# Side-chain replacements in a minibinder for a staphylococcal Rib/alpha-like protein

Target, from a Staphylococcus Rib/alpha-like domain-containing protein: GEQADNDAYEPTSDVVTKDHGTPTTADDVTGSVTIPDYPADKEQPTITVDDETQLPDGNTPGKTEVDVTVTYPDGTKDHVTVPVTTKEQADNDAYEPTSDVVRKPHGVPTTEGDVTG

Starting minibinder: VLSYAERQRAGYERLRELAEQFGLTSEERPLAKEALRKLRREYVEVDDPATQEAIVMRAILEVLAARERARRQ

In silico complex, binder last:
Amino acid sequence: GEQADNDAYEPTSDVVTKDHGTPTTADDVTGSVTIPDYPADKEQPTITVDDETQLPDGNTPGKTEVDVTVTYPDGTKDHVTVPVTTKEQADNDAYEPTSDVVRKPHGVPTTEGDVTG
Amino acid sequence: VLSYAERQRAGYERLRELAEQFGLTSEERPLAKEALRKLRREYVEVDDPATQEAIVMRAILEVLAARERARRQ
């Protein structure tokens, strides 16, 4: 009696997030998939994108999904839906609303994480 | 607040618990995983625990309903 690999393991993924204008590659998506508790010394599964036309080109902000198949050495399969977010185009979204750290009078020492000192 | 990956793992752990409680076979458990995956696509980015629990239970119930239909054939 043996438990099939797709019953024994549960693949998971993180959200793939891309700046506006940056296409999502198959490697971005498959690289986000992990299989908790899968033994490092066992034959590793193959992780593939089912339909590469699902990969966002980066020009449409929002969330979309890319379907992935994990094929285990015993031939059984798991399917993972990887969410992909393409960011809104931003003027200089690097500005932080409070990028001016609280300003101190001249000569006041300021350290990383300083509140007073 | 749990990351997306942590929420996914917690949901699958809960699915496994319910699959055991409802006696899903080793062939039915992957079907429940697939059902959960599809339901999550419809409930975009919901991290509310009650909704997460409901989605997991619904996946189990869909597999049980499919089992019943197969037995009637």

The target site is rich in acidic residues. It combines a short helix and loop, from Asn6 to Val15, with strands carrying Glu65, Asp67 and Asp78 to Pro83. The binder initially presents tyrosines from helix 1 and mostly basic side chains from helix 2.

All structures and binding effects here are computed, not measured. Every replacement is in the binder, and each variant is built from and compared with the best design so far.

## p.Tyr4Trp and p.Tyr12Phe

In helix 1, binder Tyr4 rests against target Val15 and Pro83, and binder Tyr12 against target Glu10. Could you say whether p.Tyr4Trp with p.Tyr12Phe is favourable?

No, predicted binding is worse, and the starting design stays. The variant cannot be placed reliably, so the effects of a larger ring and a missing hydroxyl remain unresolved.

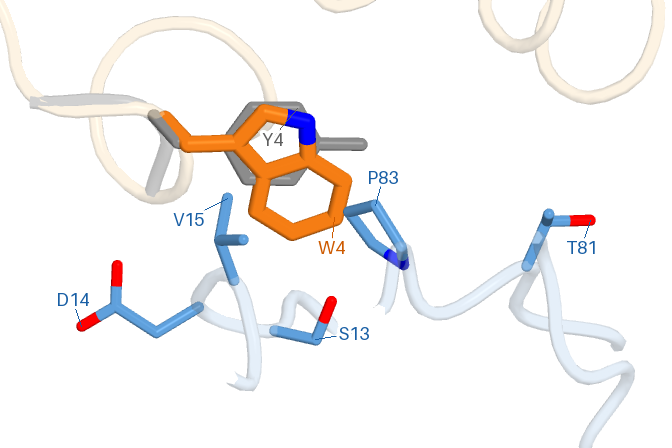
p.Tyr4Trp overlaid on the earlier pose, with the old side chain gray, the new one orange and target residues, including Val15 and Pro83, blue. These views use one predicted model apiece and draw its polar contacts as dashes; the text counts only contacts that most of the models share.

## p.Ser26Glu, p.Arg29Tyr and p.Arg40Gln

Target Asp7 is grazed by binder loop residue Ser26 and salt-bridged by Arg29 of helix 2, while binder Arg40 has no steady partner. Do p.Ser26Glu, p.Arg29Tyr and p.Arg40Gln impair binding?

No, predicted binding improves greatly, and all three are kept. Of the new residues, only Tyr29 even brushes the target, at Asp7 and Glu10. Elsewhere, binder Arg37 gains a hydrogen bond to the target's His79 backbone and binder Val44 meets target Pro83, while salt bridges to target Asp67 and Asp78 disappear. The interface may settle differently, but no single replacement can be credited.

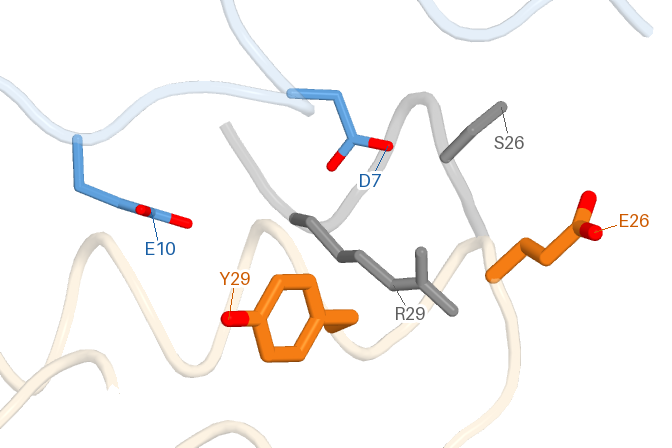
p.Arg29Tyr and p.Ser26Glu beside target Asp7 and Glu10.

## p.Tyr4Arg, p.Tyr12Phe and p.Glu45Asp

Binder Tyr4 lies against target Asp14, Val15 and Pro83, binder Tyr12 touches target Glu10, and binder Glu45 pairs with target Lys63. True or false: p.Tyr4Arg, p.Tyr12Phe and p.Glu45Asp together strengthen binding?

False; predicted binding gets much weaker, with no dependable pose. Arginine may suit the nonpolar valine and proline poorly, though the other replacements could also contribute.

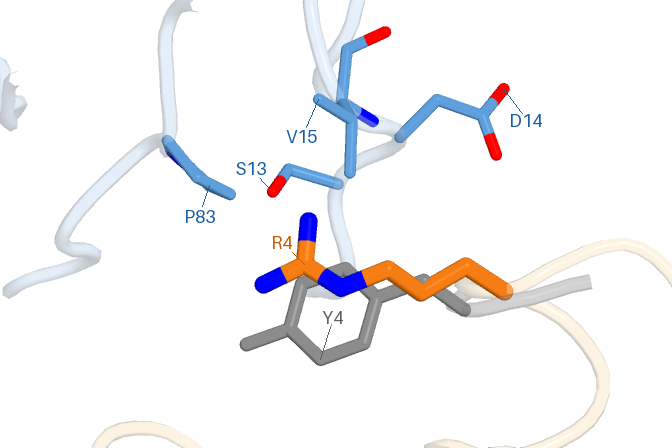
p.Tyr4Arg overlaid on the earlier pose near target Asp14, Val15 and Pro83.

## p.Tyr4Phe

Binder Tyr4 still covers target Asp14, Val15 and Pro83. Is removing just its hydroxyl, through p.Tyr4Phe, favourable?

No, it is predicted to be strongly unfavourable. Phe4 keeps those neighbours and adds target Ser13, and binder Tyr12 reaches target Thr12. The contacts do not explain the loss.

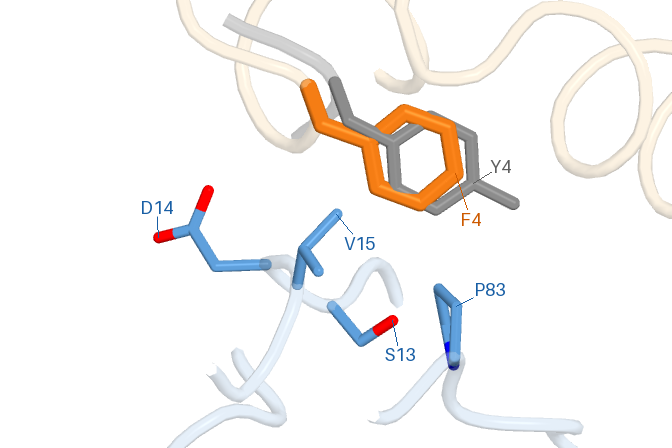
p.Tyr4Phe with target Ser13, Asp14, Val15 and Pro83.

## p.Gln8His and p.Arg16Leu

In helix 1, binder Gln8 touches target Thr12 and hydrogen-bonds to the Ser13 backbone, while binder Arg16 salt-bridges target Glu10. Do p.Gln8His and p.Arg16Leu impair binding?

Yes, modelled binding is severely impaired. His8 touches target Thr12 and hydrogen-bonds to Glu10, but Leu16 finds no lasting partner. Losing the backbone bond, the salt bridge or both probably outweighs the gains, which include salt bridges from binder Arg37 to target Glu10 and Asp78.

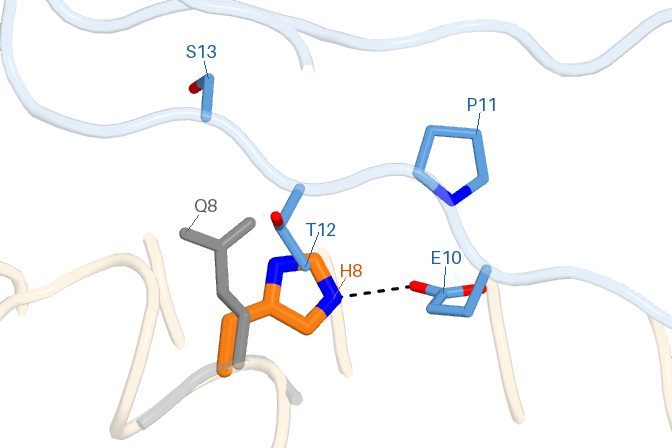
p.Gln8His beside the target loop from Glu10 to Ser13.

## p.Val46Ser

Binder Val46 sits in a loop without consistent target contact. True or false: p.Val46Ser strengthens binding?

True, predicted binding improves greatly, and the replacement is kept. Ser46 has no steady partner either, so the effect is probably indirect. Binder Tyr12, Arg16 and Glu26 gain contacts with target Thr12, the Asp7 backbone and Gln3, respectively, while some polar contacts from helix 2 lapse. A small polar residue may let the helices seat differently.

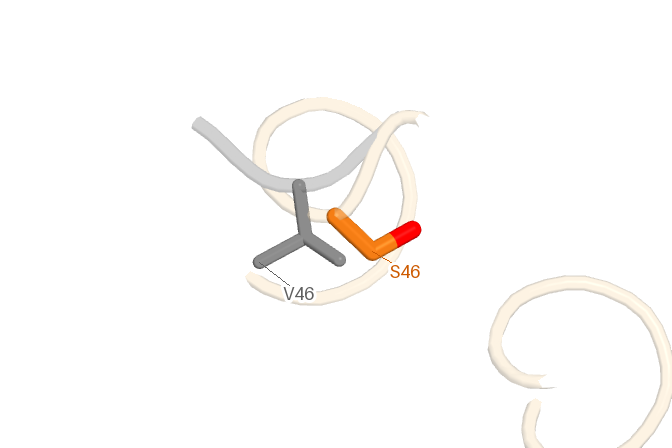
p.Val46Ser with the old binder overlaid on the new pose and no target residue near enough to draw.

## p.Glu26Ser and p.Tyr29Arg

Binder Glu26 touches target Gln3 and the like-charged Asp7. Binder Tyr29 now lies against target Asp7 and Glu10, hydrogen-bonding to the latter. Could you say whether reverting both, with p.Glu26Ser and p.Tyr29Arg, is favourable?

No, the prediction is strongly unfavourable. Arg29 regains its salt bridge to target Asp7, but Ser26 hardly reaches that residue, and binder Tyr12 leaves target Thr12. The original pair's packing and hydrogen bond seem worth more than better charge matching.

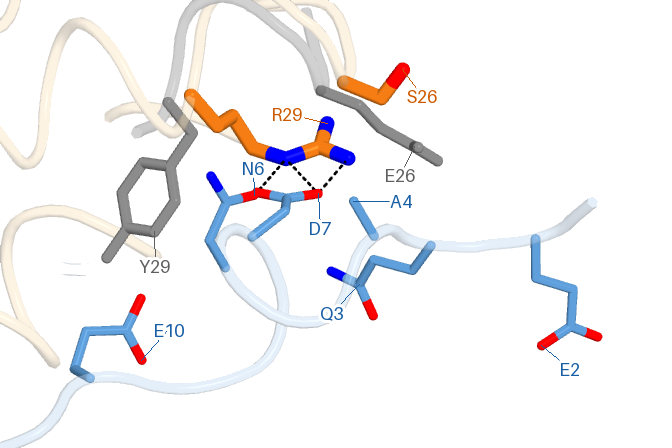
p.Tyr29Arg and p.Glu26Ser near target Gln3, Asp7 and Glu10.

## p.Tyr4Phe and p.Glu34Asp

Binder Tyr4 contacts target Asp14, Val15 and Pro83, while Glu34 of binder helix 2 skims target His79. Do p.Tyr4Phe and p.Glu34Asp impair binding?

No, they improve predicted binding, and both are kept. Each retains its predecessor's contacts; binder Arg37 gains packing against target Thr81, and binder Ala5 loses packing against target Asp14. Since p.Tyr4Phe alone fares badly in an earlier design, the difference could reflect Asp34, the Ser46 now present, or their combination.

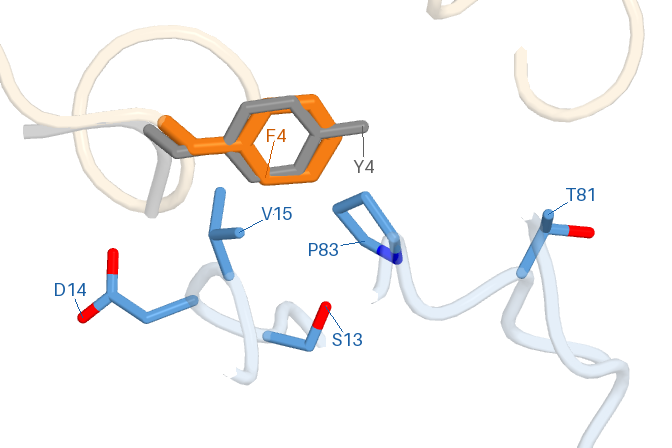
p.Tyr4Phe among target Asp14, Val15, Thr81 and Pro83.

## p.Arg16Tyr and p.Gln40Tyr

Binder Arg16 bonds to the target's Asp7 backbone and Glu10 side chain, and binder Gln40 to the target's Thr81 backbone. True or false: p.Arg16Tyr with p.Gln40Tyr strengthens binding?

False; computed binding gets much weaker, and the placement is uncertain. Rigid rings may be unable to reproduce the bonds of these flexible polar side chains.

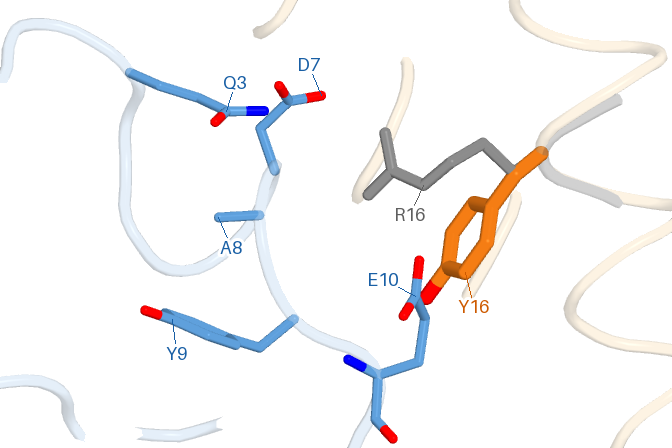
p.Arg16Tyr overlaid on the earlier pose near target Asp7 and Glu10.

## p.Pro30Glu

Binder Pro30, early in helix 2, sits against target Asn6. Is p.Pro30Glu a favourable change?

No, it is predicted to be highly unfavourable, and no trustworthy pose emerges. An added negative charge near target Asp7 could be repelled, or proline may be needed to shape the helix's start.

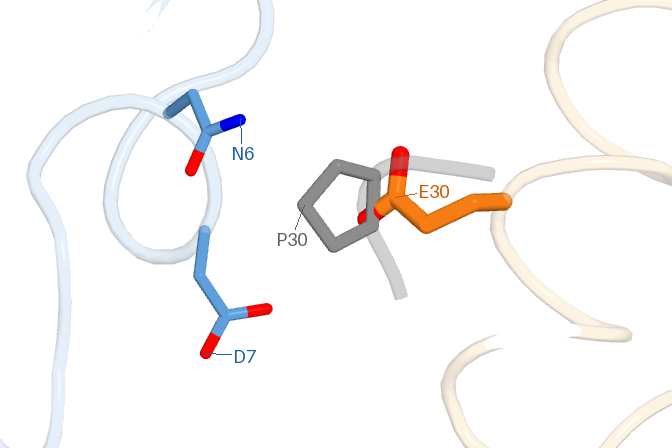
p.Pro30Glu beside target Asn6 and Asp7.

## p.Gln8Lys and p.Arg16Ile

Binder Gln8 holds target Thr12 and the Ser13 backbone, while binder Arg16 holds target Glu10 and the Asp7 backbone. Do p.Gln8Lys and p.Arg16Ile impair binding?

Yes, predicted binding falls sharply. Lys8 has no steady contact, and Ile16 merely rests against target Asp7. The binder shifts, and its Phe4 leaves target Val15 and Pro83. The lost polar bonds may help keep helix 1 aligned.

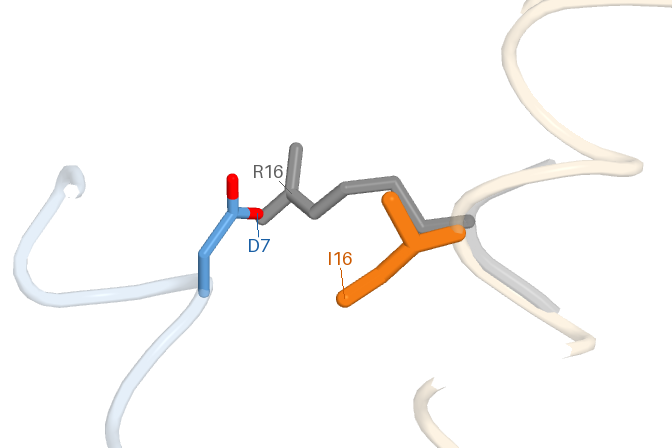
p.Arg16Ile near target Asp7, with the old binder overlaid on the new pose.

## p.Tyr12Arg and p.Asp34Asn

Binder Tyr12 lies across target Glu10 and Thr12, and binder Asp34 just reaches target His79. True or false: p.Tyr12Arg with p.Asp34Asn strengthens binding?

False; binding is expected to be far weaker, and the new contacts are uncertain. Both replacements make the binder more positive, which may not compensate for losing the ring, even against an acidic target.

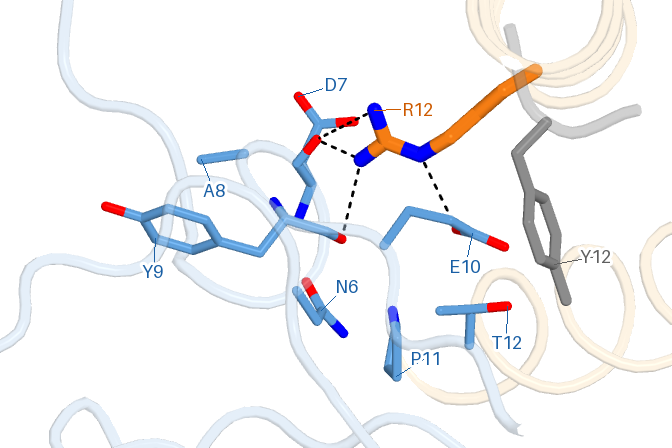
p.Tyr12Arg beside target residues Asn6 to Thr12.

## p.Tyr12Phe, p.Glu26Pro and p.Tyr29Arg

Binder Tyr12 touches target Glu10 and Thr12, binder Glu26 touches target Asp7, and binder Tyr29 spans target Asp7 and Glu10. Could you say whether p.Tyr12Phe, p.Glu26Pro and p.Tyr29Arg are favourable together?

No, predicted binding is far worse, with no reliable placement. Losing Tyr29's hydrogen bond is a plausible cause, as is constraining the loop with proline.

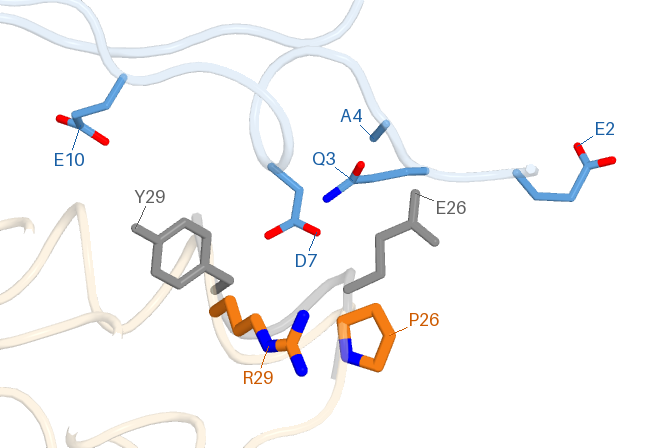
p.Glu26Pro and p.Tyr29Arg near target Gln3, Asp7 and Glu10.

## p.Tyr29Lys and p.Arg37Tyr

Binder Tyr29 hydrogen-bonds to target Glu10. Binder Arg37 salt-bridges target Asp67, lies along His79 to Thr81 and hydrogen-bonds to Thr81. Do p.Tyr29Lys and p.Arg37Tyr impair binding?

Yes, modelled binding suffers greatly, and the pose is unresolved. Tyrosine probably cannot match arginine's combination of reach and charge, though the ring at position 29 is lost too.

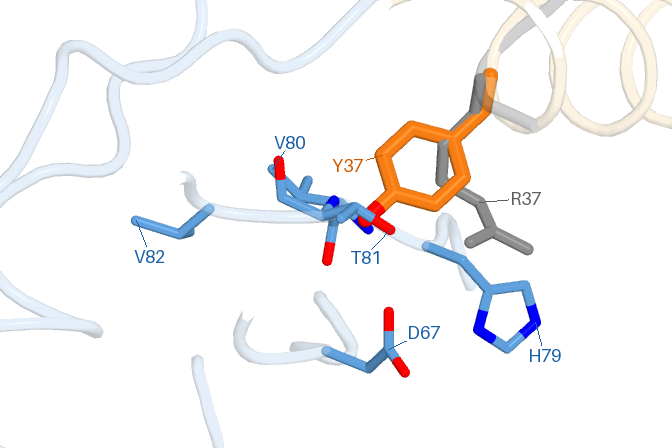
p.Arg37Tyr overlaid on the earlier pose near target Asp67, His79 and Thr81.

## p.Glu26Ser and p.Tyr29Arg, with Phe4 and Asp34 present

Binder Glu26 still adjoins target Asp7, and binder Tyr29 contacts target Asp7 and Glu10. True or false: p.Glu26Ser with p.Tyr29Arg strengthens binding in this setting?

False; predicted binding is again much weaker. Binder Arg29 and Lys33 form salt bridges with target Asp7 and Glu10, respectively, but binder Tyr12 again loses target Thr12. Extra charge pairs appear to be a poor substitute for the lost packing and hydrogen bond.

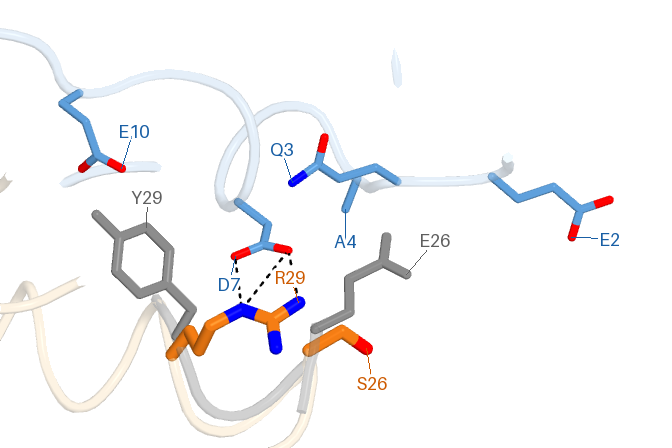
p.Glu26Ser and p.Tyr29Arg with target Gln3, Asp7 and Glu10.

## p.Tyr12Phe, p.Glu13Ala and p.Tyr29Arg

Binder Tyr12 and Tyr29 both meet target Glu10, while binder Glu13 has no regular partner. Are p.Tyr12Phe, p.Glu13Ala and p.Tyr29Arg favourable together?

No, the prediction is strongly unfavourable and gives no convincing pose. Altering both tyrosines may disrupt the fit around target Glu10, but their separate roles are unknown.

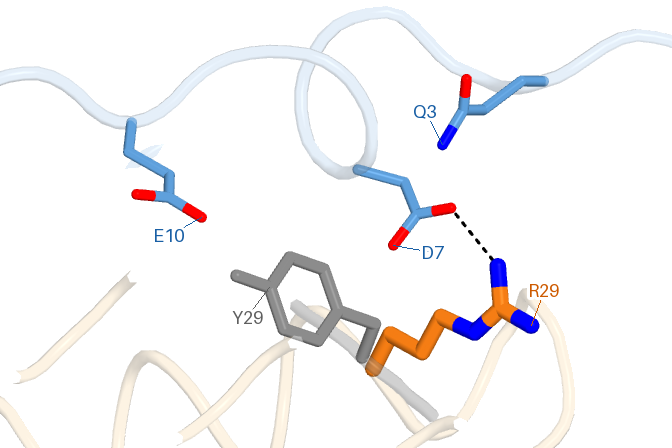
p.Tyr29Arg beside target Gln3, Asp7 and Glu10.

## p.Arg9His

Binder Arg9, in helix 1, leans on target Pro36 and salt-bridges Asp37. Does p.Arg9His impair binding?

No; predicted binding is essentially intact, though the best design so far keeps arginine. His9 retains the proline contact without the salt bridge, and binder Ala5 regains packing against target Asp14. That bridge therefore seems dispensable.

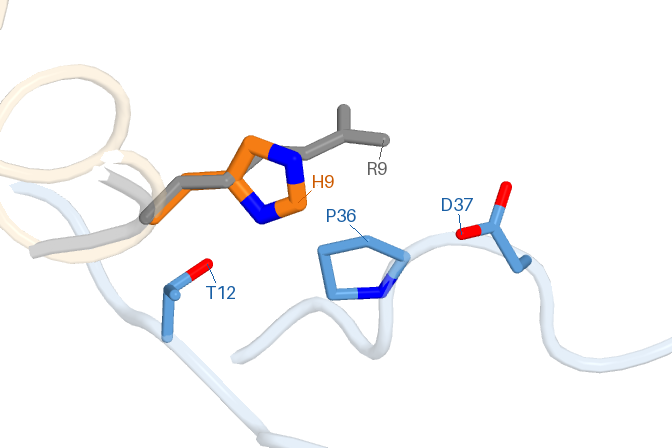
p.Arg9His with target Thr12, Pro36 and Asp37.

## p.Arg16Leu, p.Lys33Arg and p.Asp34Leu

Binder Arg16 bonds to target Asp7 and Glu10. Binder Lys33 hydrogen-bonds to the backbone of target Asn6 and Tyr9, touches Glu10 and salt-bridges Asp78, while binder Asp34 grazes target His79. True or false: p.Arg16Leu, p.Lys33Arg and p.Asp34Leu strengthen binding?

False; predicted binding gets far weaker, and the placement is doubtful. Leucine cannot supply Arg16's polar bonds, and arginine's broad tip may fit poorly where lysine sits.

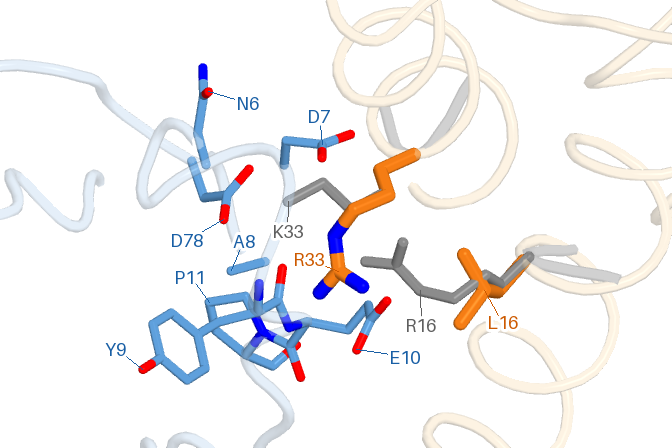
p.Lys33Arg and p.Arg16Leu overlaid on the earlier pose near target Asn6, Tyr9, Glu10 and Asp78.

## The resulting design

The overall best carries p.Tyr4Phe, p.Ser26Glu, p.Arg29Tyr, p.Glu34Asp, p.Arg40Gln and p.Val46Ser. Its predicted binding is far better than the starting design's, and its interface is modelled with confidence.

Final sequence: VLSFAERQRAGYERLRELAEQFGLTEEEYPLAKDALRKLQREYVESDDPATQEAIVMRAILEVLAARERARRQ

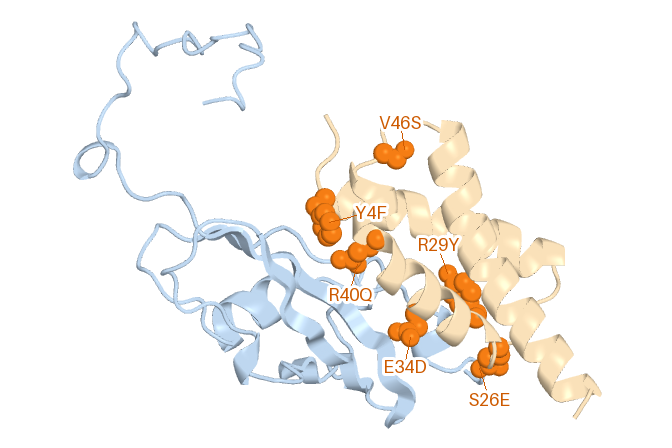
The final complex, with the target pale blue, the binder pale orange and side chains that differ from the start as orange spheres.

## What does this target want from a binder?

On helix 1, the predictions favour rings at binder position 4, against target Val15 and Pro83, and position 12, against target Glu10 and Thr12. The choice of tyrosine or phenylalanine at 4 appears to depend on context. They also favour hydrogen-bond donors that reach the target backbone, as binder Gln8 and Arg16 do.

Around helix 2, they favour binder Glu26 with Tyr29, proline at 30, and long basic side chains at 33 and 37 for target Asp78 and Asp67. Binder Gln40 and Arg41 add bonds to target Thr81 and Glu65. Away from the interface, serine is preferred to valine at 46.

The predictions discourage glutamate at 30, trading the interface rings for positive charges, and replacing Arg16 with nonpolar or aromatic residues. Most of these preferences come from combined replacements, so they are firmer for groups of positions than for any one.